The target was ADP-ribosylation factor-like protein 4C, a small GTPase of the Arf family. Its site combined the face of a sheet, a neighbouring helix and the loops around them.

Target sequence: MGNISSNISAFQSLHIVMLGLDSAGKTTVLYRLKFNEFVNTVPTIGFNTEKIKLSNGTAKGISCHFWDVGGQEKLRPLWKSYSRCTDGIIYVVDSVDVDRLEEAKTELHKVTKFAENQGTPLLVIANKQDLPKSLPVAEIEKQLALHELIPATTYHVQPACAIIGEGLTEGMDKLYEMILKRRKSLKQKKKR

The starting design was a helical minibinder of 63 residues: SEEEEEERELIYEIKELHVELYNNGGNDPEEIREIKRAIKKLSKFGDPEAVKEMEQVLEIIQQ

Predicted starting complex, target first:
Amino acid sequence: MGNISSNISAFQSLHIVMLGLDSAGKTTVLYRLKFNEFVNTVPTIGFNTEKIKLSNGTAKGISCHFWDVGGQEKLRPLWKSYSRCTDGIIYVVDSVDVDRLEEAKTELHKVTKFAENQGTPLLVIANKQDLPKSLPVAEIEKQLALHELIPATTYHVQPACAIIGEGLTEGMDKLYEMILKRRKSLKQKKKR
Amino acid sequence: SEEEEEERELIYEIKELHVELYNNGGNDPEEIREIKRAIKKLSKFGDPEAVKEMEQVLEIIQQ
């Protein structure tokens, strides 16, 4: 890291973990980011990892390592381990699966409350917003109790439809902004 | 610091090895040995929680 750089350079990789309950659409988000088009995917039942150079938005040209960890109950213990040493967390939520929102809340709060994850920026992707029964972002934010994460965890809730690709560039831009802001803050605390 | 960066890079290496083992069926003994060697290197950084976490992942993959 150079003395004159306060921003992430194009040669640095960001490490981002993708979490969410099974069937929320995590793998679709991942491959939409990779290919800029819909790819018919099989849900991740274990691990995926992808190196993606972002092609759109203010984060264009930034290399990201995405760690896509399966959302089944058996694999959720891995979420703590795989969120360690990440620059950001993406949490994908099914906006129409109202019956599972309490479960999604519980698992999200477990991950963000680990000491190792304190301060890691959080992007919540409210997926499947194209469906007529989807909950609005404000209701998703309320039911996930995201206000309880402040001030330790900064977050953004992004309405999205991964199949169409809507919302993903905007969400990644916001996540990138939060990552940069955190890195600046950490550098300034170190100087003090 | 250099040591923090070295630990961080090793954790990323172990994560990649976990993914490889999982994708190859979870039972390849050579891949398992490689992961165990990397975790042993990790133990030299004095972060036993990280070591425990990386070992837990290895156990889950082999189930």

All structures and binding effects described here were computed, not measured.

The target offered an aromatic patch of Phe47, Trp67 and Tyr82, bordered by Leu78, Ser81, Cys85 and the basic pair Lys80 and Arg84. The binder's first helix ran across the aromatics and Cys85, while its third lay along the stretch from Leu78 to Arg84. Each variant was made from the best design so far.

## Variant 1: Y22L/D47E

The binder's Tyr22, in helix 1, rested on target Gly46 and Phe47 and hydrogen-bonded to the Gly46 backbone, while its loop residue Asp47 paired with target Arg84. Against the starting design, Y22L/D47E was predicted to bind more weakly and was dropped. Neither replacement held a lasting contact. Leucine lacks tyrosine's reach and hydroxyl, a plausible cause, though the swaps were not separated.

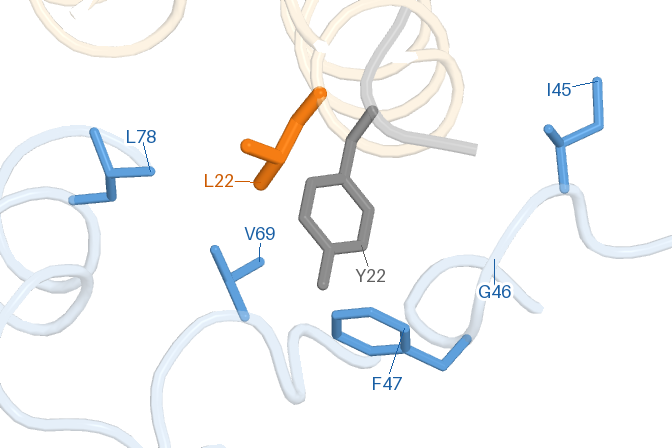
Y22L is shown near target Ile45, Gly46 and Phe47, with the old side chain gray, the new one orange and target residues blue. Throughout, dashed lines are the polar contacts of just the one model drawn; the discussion ignores those that don't recur across predictions.

## Variant 2: E16K/E53K/V57L

Binder Glu16 touched target Trp67. On helix 3, Glu53 met target Lys80 and Ser81 and formed a salt bridge with Arg84, and Val57 sat against target Phe47, Leu78 and Tyr82. According to the prediction, this variant bound far worse than the starting design, which stayed. It could not be placed reliably on the target, so its contacts were unknown. A lysine facing the target's basic pair was a reasonable suspect, as was extra bulk at binder position 57.

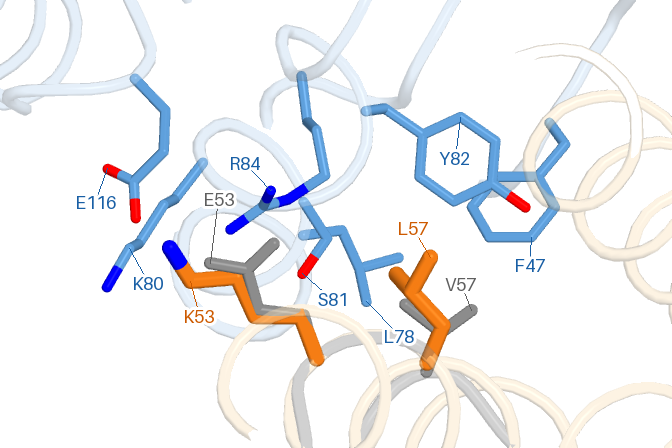
E53K and V57L are overlaid on the earlier design's pose, near target Phe47, Lys80, Tyr82 and Arg84.

## Variant 3: Q56L

Gln56, in the binder's third helix, had no stable partner on the target. The modelled interface of Q56L was about as good as the starting one, and the swap was not kept. Leucine found no partner either, and small gains elsewhere, such as binder Ile60 reaching target Pro77, made no evident difference.

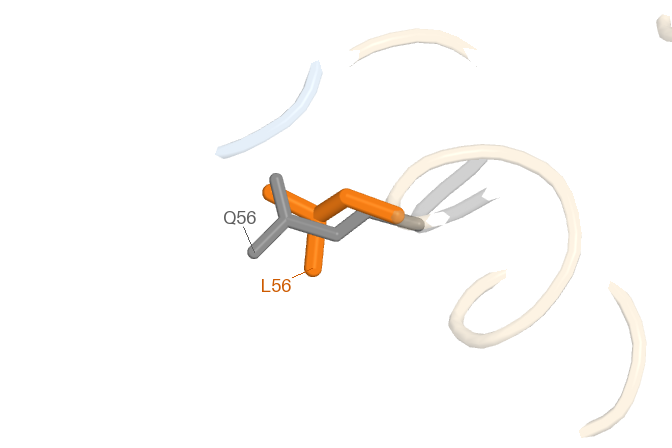
Q56L is shown with no target residue near enough to draw.

## Variant 4: H18I/I60W

Binder His18, in helix 1, lay against target Phe47 and Tyr82 and hydrogen-bonded to the latter; Ile60, in helix 3, touched target Leu78. H18I/I60W was computed to be roughly binding-neutral and was set aside. Ile18 only grazed target Tyr82, while Trp60 covered target Pro77 as well as Leu78. The swaps may have offset each other, or each may have mattered little.

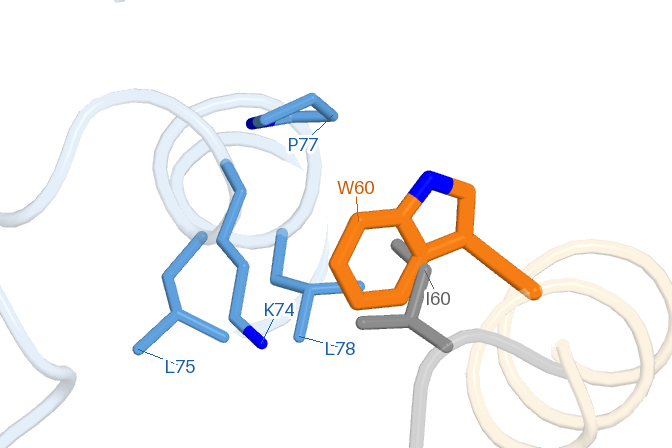
I60W is shown beside target Lys74, Leu75, Pro77 and Leu78.

## Variant 5: R8G

Arg8, early in the binder's first helix, leaned on target Cys85. Compared with the starting design, R8G had weaker predicted binding, so arginine stayed. Glycine scarcely reached that cysteine. The lost packing probably contributed, and glycine may also have loosened this part of the helix.

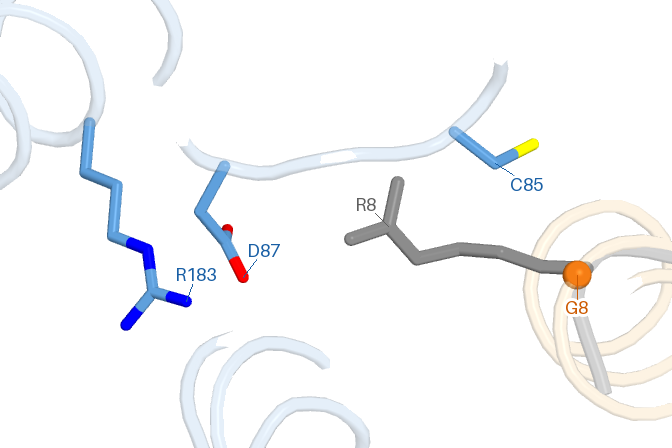
R8G is shown with target Cys85, Asp87 and Arg183.

## Variant 6: E53D/V57A

These swaps shortened two binder side chains: Glu53, paired with target Arg84, and Val57, set against target Phe47, Leu78 and Tyr82. The prediction had this variant binding better than the starting design, and it became the best design so far.

Asp53 formed salt bridges with both Lys80 and Arg84 of the target, and its backbone hydrogen-bonded to Ser81. Ala57 only brushed target Leu78 and Ser81. Binder Met54 and Ile60 now reached target Ser81 and Pro77 respectively, although binder Val19 left target Trp67. Shorter side chains may have let helix 3 settle closer, but neither swap could be credited alone.

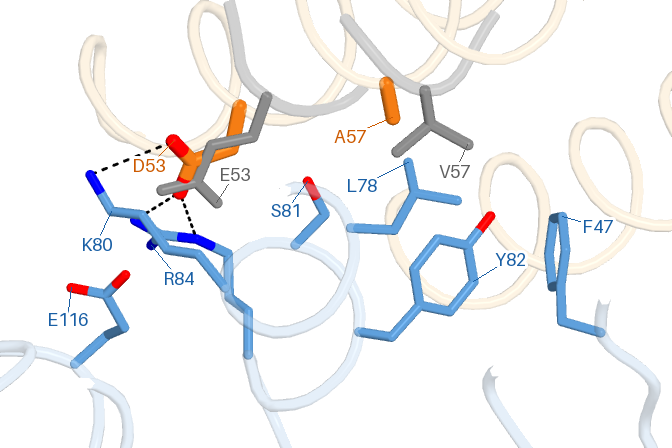
E53D and V57A are shown among target Phe47, Leu78, Lys80, Ser81, Tyr82 and Arg84.

## Variant 7: E6R/N23H/M54F

In the binder, Glu6 made no lasting contact, Asn23 just reached target Phe47, and Met54 touched target Ser81. The modelled interface of E6R/N23H/M54F was better than that of the best design so far, and all three swaps were carried forward.

His23 hydrogen-bonded to the backbone of target Phe47, Phe54 lay against target Ser81 and Arg84, and Arg6 stayed clear. Binder Tyr22 gained a hydrogen bond to the target's Ile45 backbone and binder Glu49 a salt bridge to target Lys80, while binder Val19 lost target Asn48. The histidine's bond and an aromatic ring against arginine were both plausible contributors.

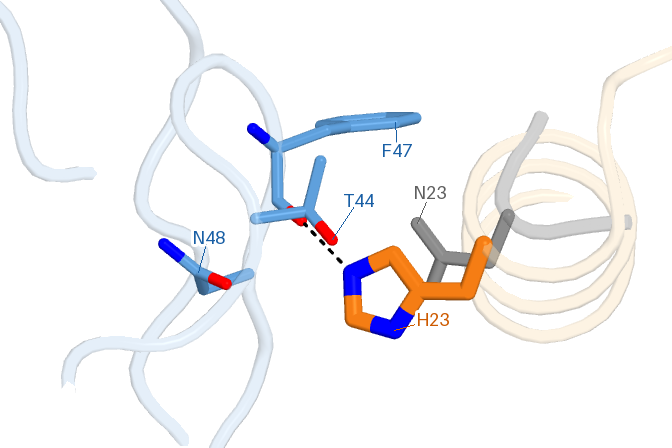
N23H is shown beside target Thr44, Phe47 and Asn48.

## Variant 8: K15R/D47E/E49D

Binder Lys15, in helix 1, lay across target Trp67 and Tyr82 and hydrogen-bonded to the backbone of Tyr82 and Arg84. Binder Asp47 and Glu49 paired with target Arg84 and Lys80 respectively. K15R/D47E/E49D was a large predicted loss for binding and was discarded. Arg15 kept the lysine's contacts, but both salt bridges disappeared, as did the bond from binder Tyr22 to target Ile45. Since every charge was conserved, side-chain length or shape was probably responsible.

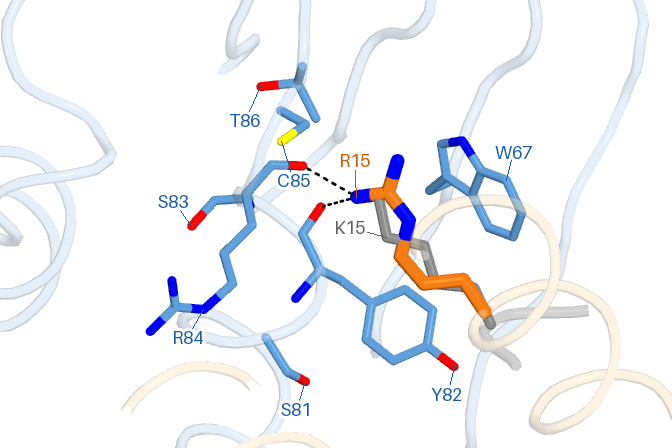
K15R is shown with target Trp67 and the stretch from Ser81 to Thr86.

## Variant 9: E16L/D53Y/F54M

The binder's Glu16 touched target Trp67, its Asp53 bridged target Lys80 and Arg84, and its Phe54 covered target Ser81 and Arg84. Against the best design so far, predicted binding was far weaker, and nothing was kept. Leu16 still met the tryptophan. Tyr53 reached target Phe114 but could form no salt bridge, and Met54 hardly touched Ser81. Binder Glu49 and Ala50 also let go of the basic pair, suggesting that this edge of the interface had loosened.

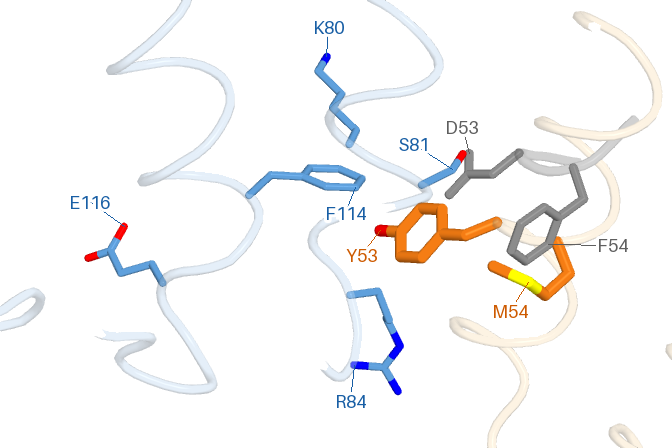
D53Y and F54M are shown near target Lys80, Ser81, Arg84, Phe114 and Glu116.

## Variant 10: E5G/Q63M

Binder Glu5 had no regular target contact, and the terminal Gln63 only skimmed target Lys74. According to the prediction, the variant bound much like the best design so far, which was retained. Neither new residue engaged the target, consistent with both positions being peripheral.

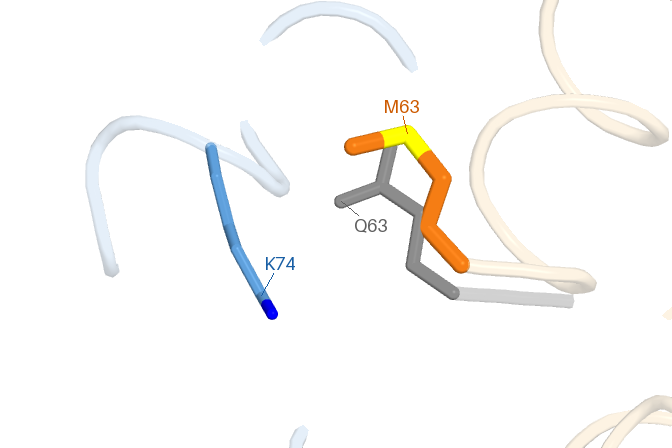
Q63M is shown with target Lys74.

## Variant 11: K15Y

This swap replaced only binder Lys15, which spanned target Trp67 and Tyr82 to reach the backbone of Tyr82 and Arg84. The computed interface was worse than that of the best design so far, so lysine stayed. Tyr15 still lay on both aromatics and bonded to the backbone of target Ser81 and Arg84, but the hydrogen bonds with Tyr82 were gone. A flexible chain ending in an ammonium group probably suited these backbone carbonyls better than a rigid phenol.

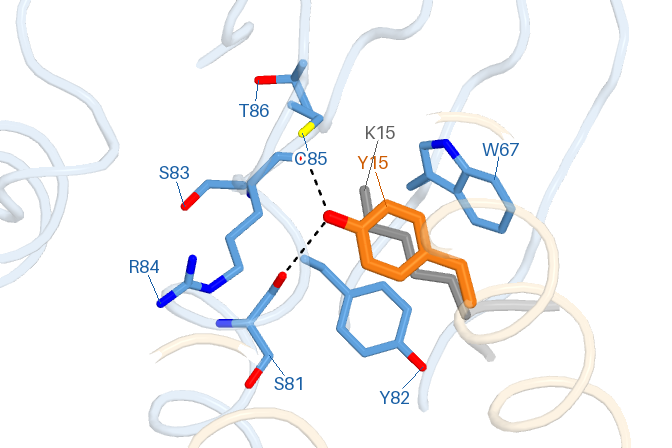
K15Y is shown with target Trp67, Ser81, Tyr82 and Arg84.

## Variant 12: H18G

Binder His18 still rested on target Phe47 and Tyr82, with a hydrogen bond to the tyrosine. H18G was a large predicted gain for binding and gave the new best design so far.

Gly18 made only glancing contact with the two rings. Binder Val19 regained target Asn48, while binder Tyr22 lost its bond to target Ile45 and binder Glu49 its bridge to target Lys80. These contacts did not explain the gain. Histidine may have crowded the aromatics or been costly to bury; isoleucine, in variant 4, would have remained bulky.

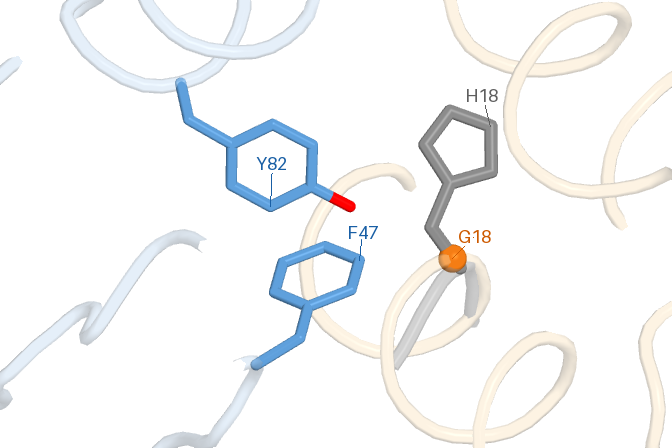
H18G is shown facing target Phe47 and Tyr82.

## Variant 13: K15G/K36R/F54M

Binder Lys15 held target Trp67, Tyr82 and the nearby backbone, and binder Phe54 covered target Ser81 and Arg84. Lys36, in helix 2, was outside the interface. Relative to the best design so far, the variant was predicted to be weaker and was dropped. Gly15 kept only its backbone hydrogen bond to target Tyr82, Met54 kept only target Ser81, and Arg36 stayed uninvolved. Binder Ile11 also lost target Cys85. The changes at 15 and 54 were the likelier causes, in unknown proportion.

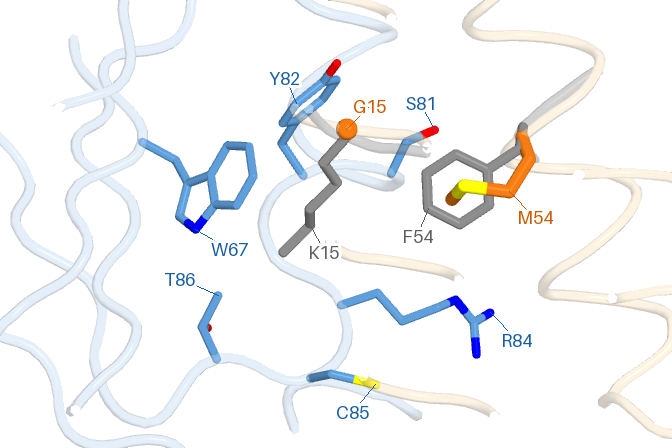
K15G and F54M are shown near target Trp67, Ser81, Tyr82 and Arg84.

## Variant 14: G18V/A50W/F54Q

Binder Gly18 grazed target Phe47 and Tyr82, while binder Ala50 and Phe54 both met target Arg84. The prediction had this variant binding far worse than the best design so far, and it was discarded. Val18 touched target Phe47, Trp50 lay on target Ser81 and Arg84, and Gln54 hydrogen-bonded to that serine. However, binder Asp53 lost target Lys80, and binder Ile11 lost target Cys85. Added bulk may have shifted the helices, though removing the ring at 54 could also have mattered.

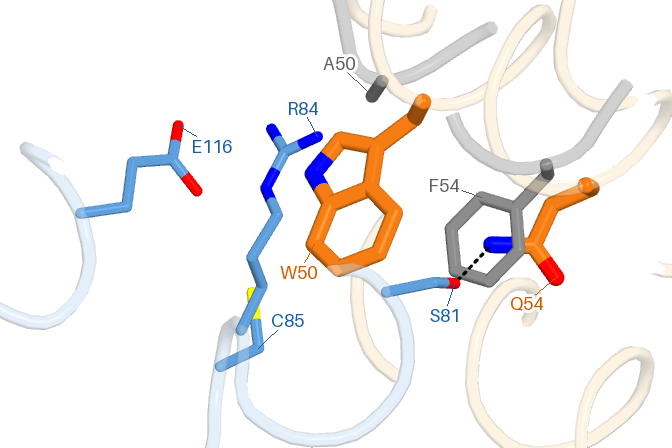
A50W and F54Q are shown with target Ser81, Arg84, Cys85 and Glu116.

## Variant 15: V19I

Binder Val19, in helix 1, sat on target Phe47, Asn48 and Thr49. The modelled interface of V19I was about equal to that of the best design so far, and valine stayed. Isoleucine kept those partners and added target Trp67 and Tyr82. There was apparently room for another methyl group, but no clear reward.

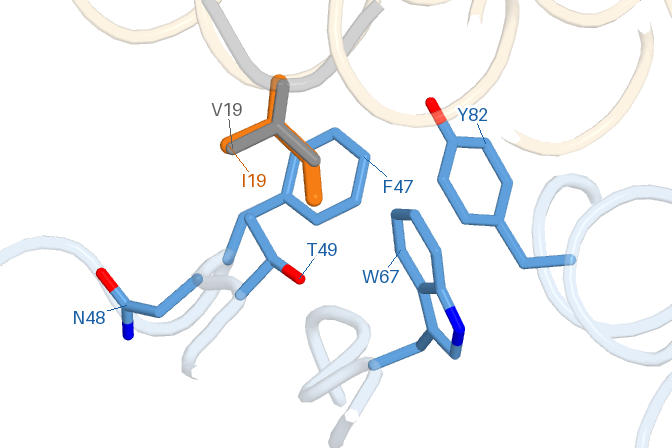
V19I is shown among target Phe47, Asn48, Thr49, Trp67 and Tyr82.

## Variant 16: E3L/L21A/D47N

Binder Glu3 and Leu21 had no stable target contacts, whereas binder Asp47 paired with target Arg84. E3L/L21A/D47N was predicted to be roughly binding-neutral and was not adopted. Leu3 and Ala21 remained off the interface, and Asn47 only brushed the arginine. Binder Val19 gained target Tyr82 as binder Ile61 lost target Leu78. The loop's salt bridge seemed dispensable here, which cautioned against blaming its loss for variants 1 and 8.

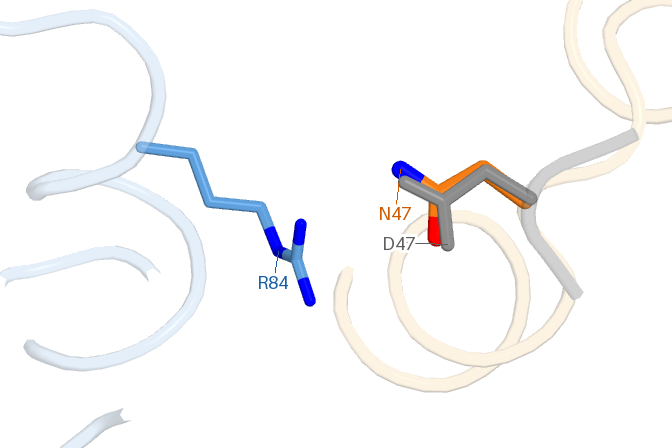
D47N is shown beside target Arg84.

## The best design and what the target favored

The best design overall was variant 12, carrying E6R/H18G/N23H/E53D/M54F/V57A. It was predicted to bind far better than the starting design, with a confidently modelled interface.

Final sequence: SEEEERERELIYEIKELGVELYHNGGNDPEEIREIKRAIKKLSKFGDPEAVKDFEQALEIIQQ

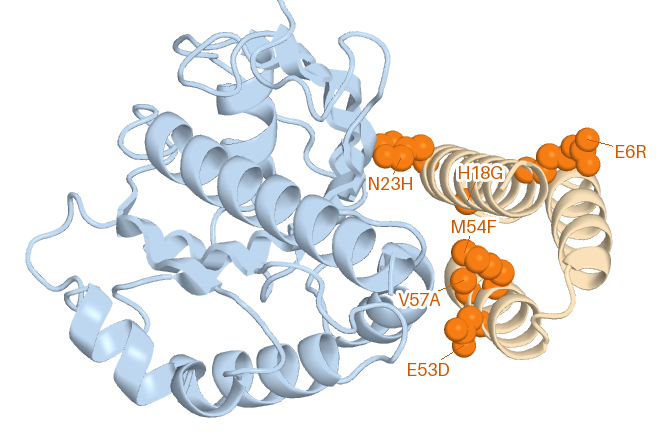
The whole final complex is shown with the target pale blue, the binder pale orange and the side chains that differ from the start as orange spheres.

Along the binder's first helix, the predictions favored Arg8 against target Cys85, Lys15 crossing target Trp67 and Tyr82 to bond with the backbone, and glycine at 18, opposite target Phe47 and Tyr82. Single swaps supported all three. Position 19 accepted valine or isoleucine. Binder Tyr22 and His23 supplied packing and hydrogen bonds respectively around target Phe47, though they were tested only in combinations. Binder Ile11 and Tyr12 also met target Cys85 but were never varied.

Along the third helix, where the evidence came from combined swaps, the predictions favored a short acid at 53 for target Lys80 and Arg84, an aromatic ring at 54, and small residues at 50 and 57. Hydrophobic side chains at 60 and 61 covered target Pro77, Leu78 and Phe47.

The predictions argued against removing the binder's Arg8 or Lys15, and against combinations that gave up the acid at 53 or the rings at 22 and 54, or added bulk at 50 or 57. More contacts alone did not improve predicted binding: the favored design matched the target's basic pair and exposed backbone while leaving room over its aromatic patch.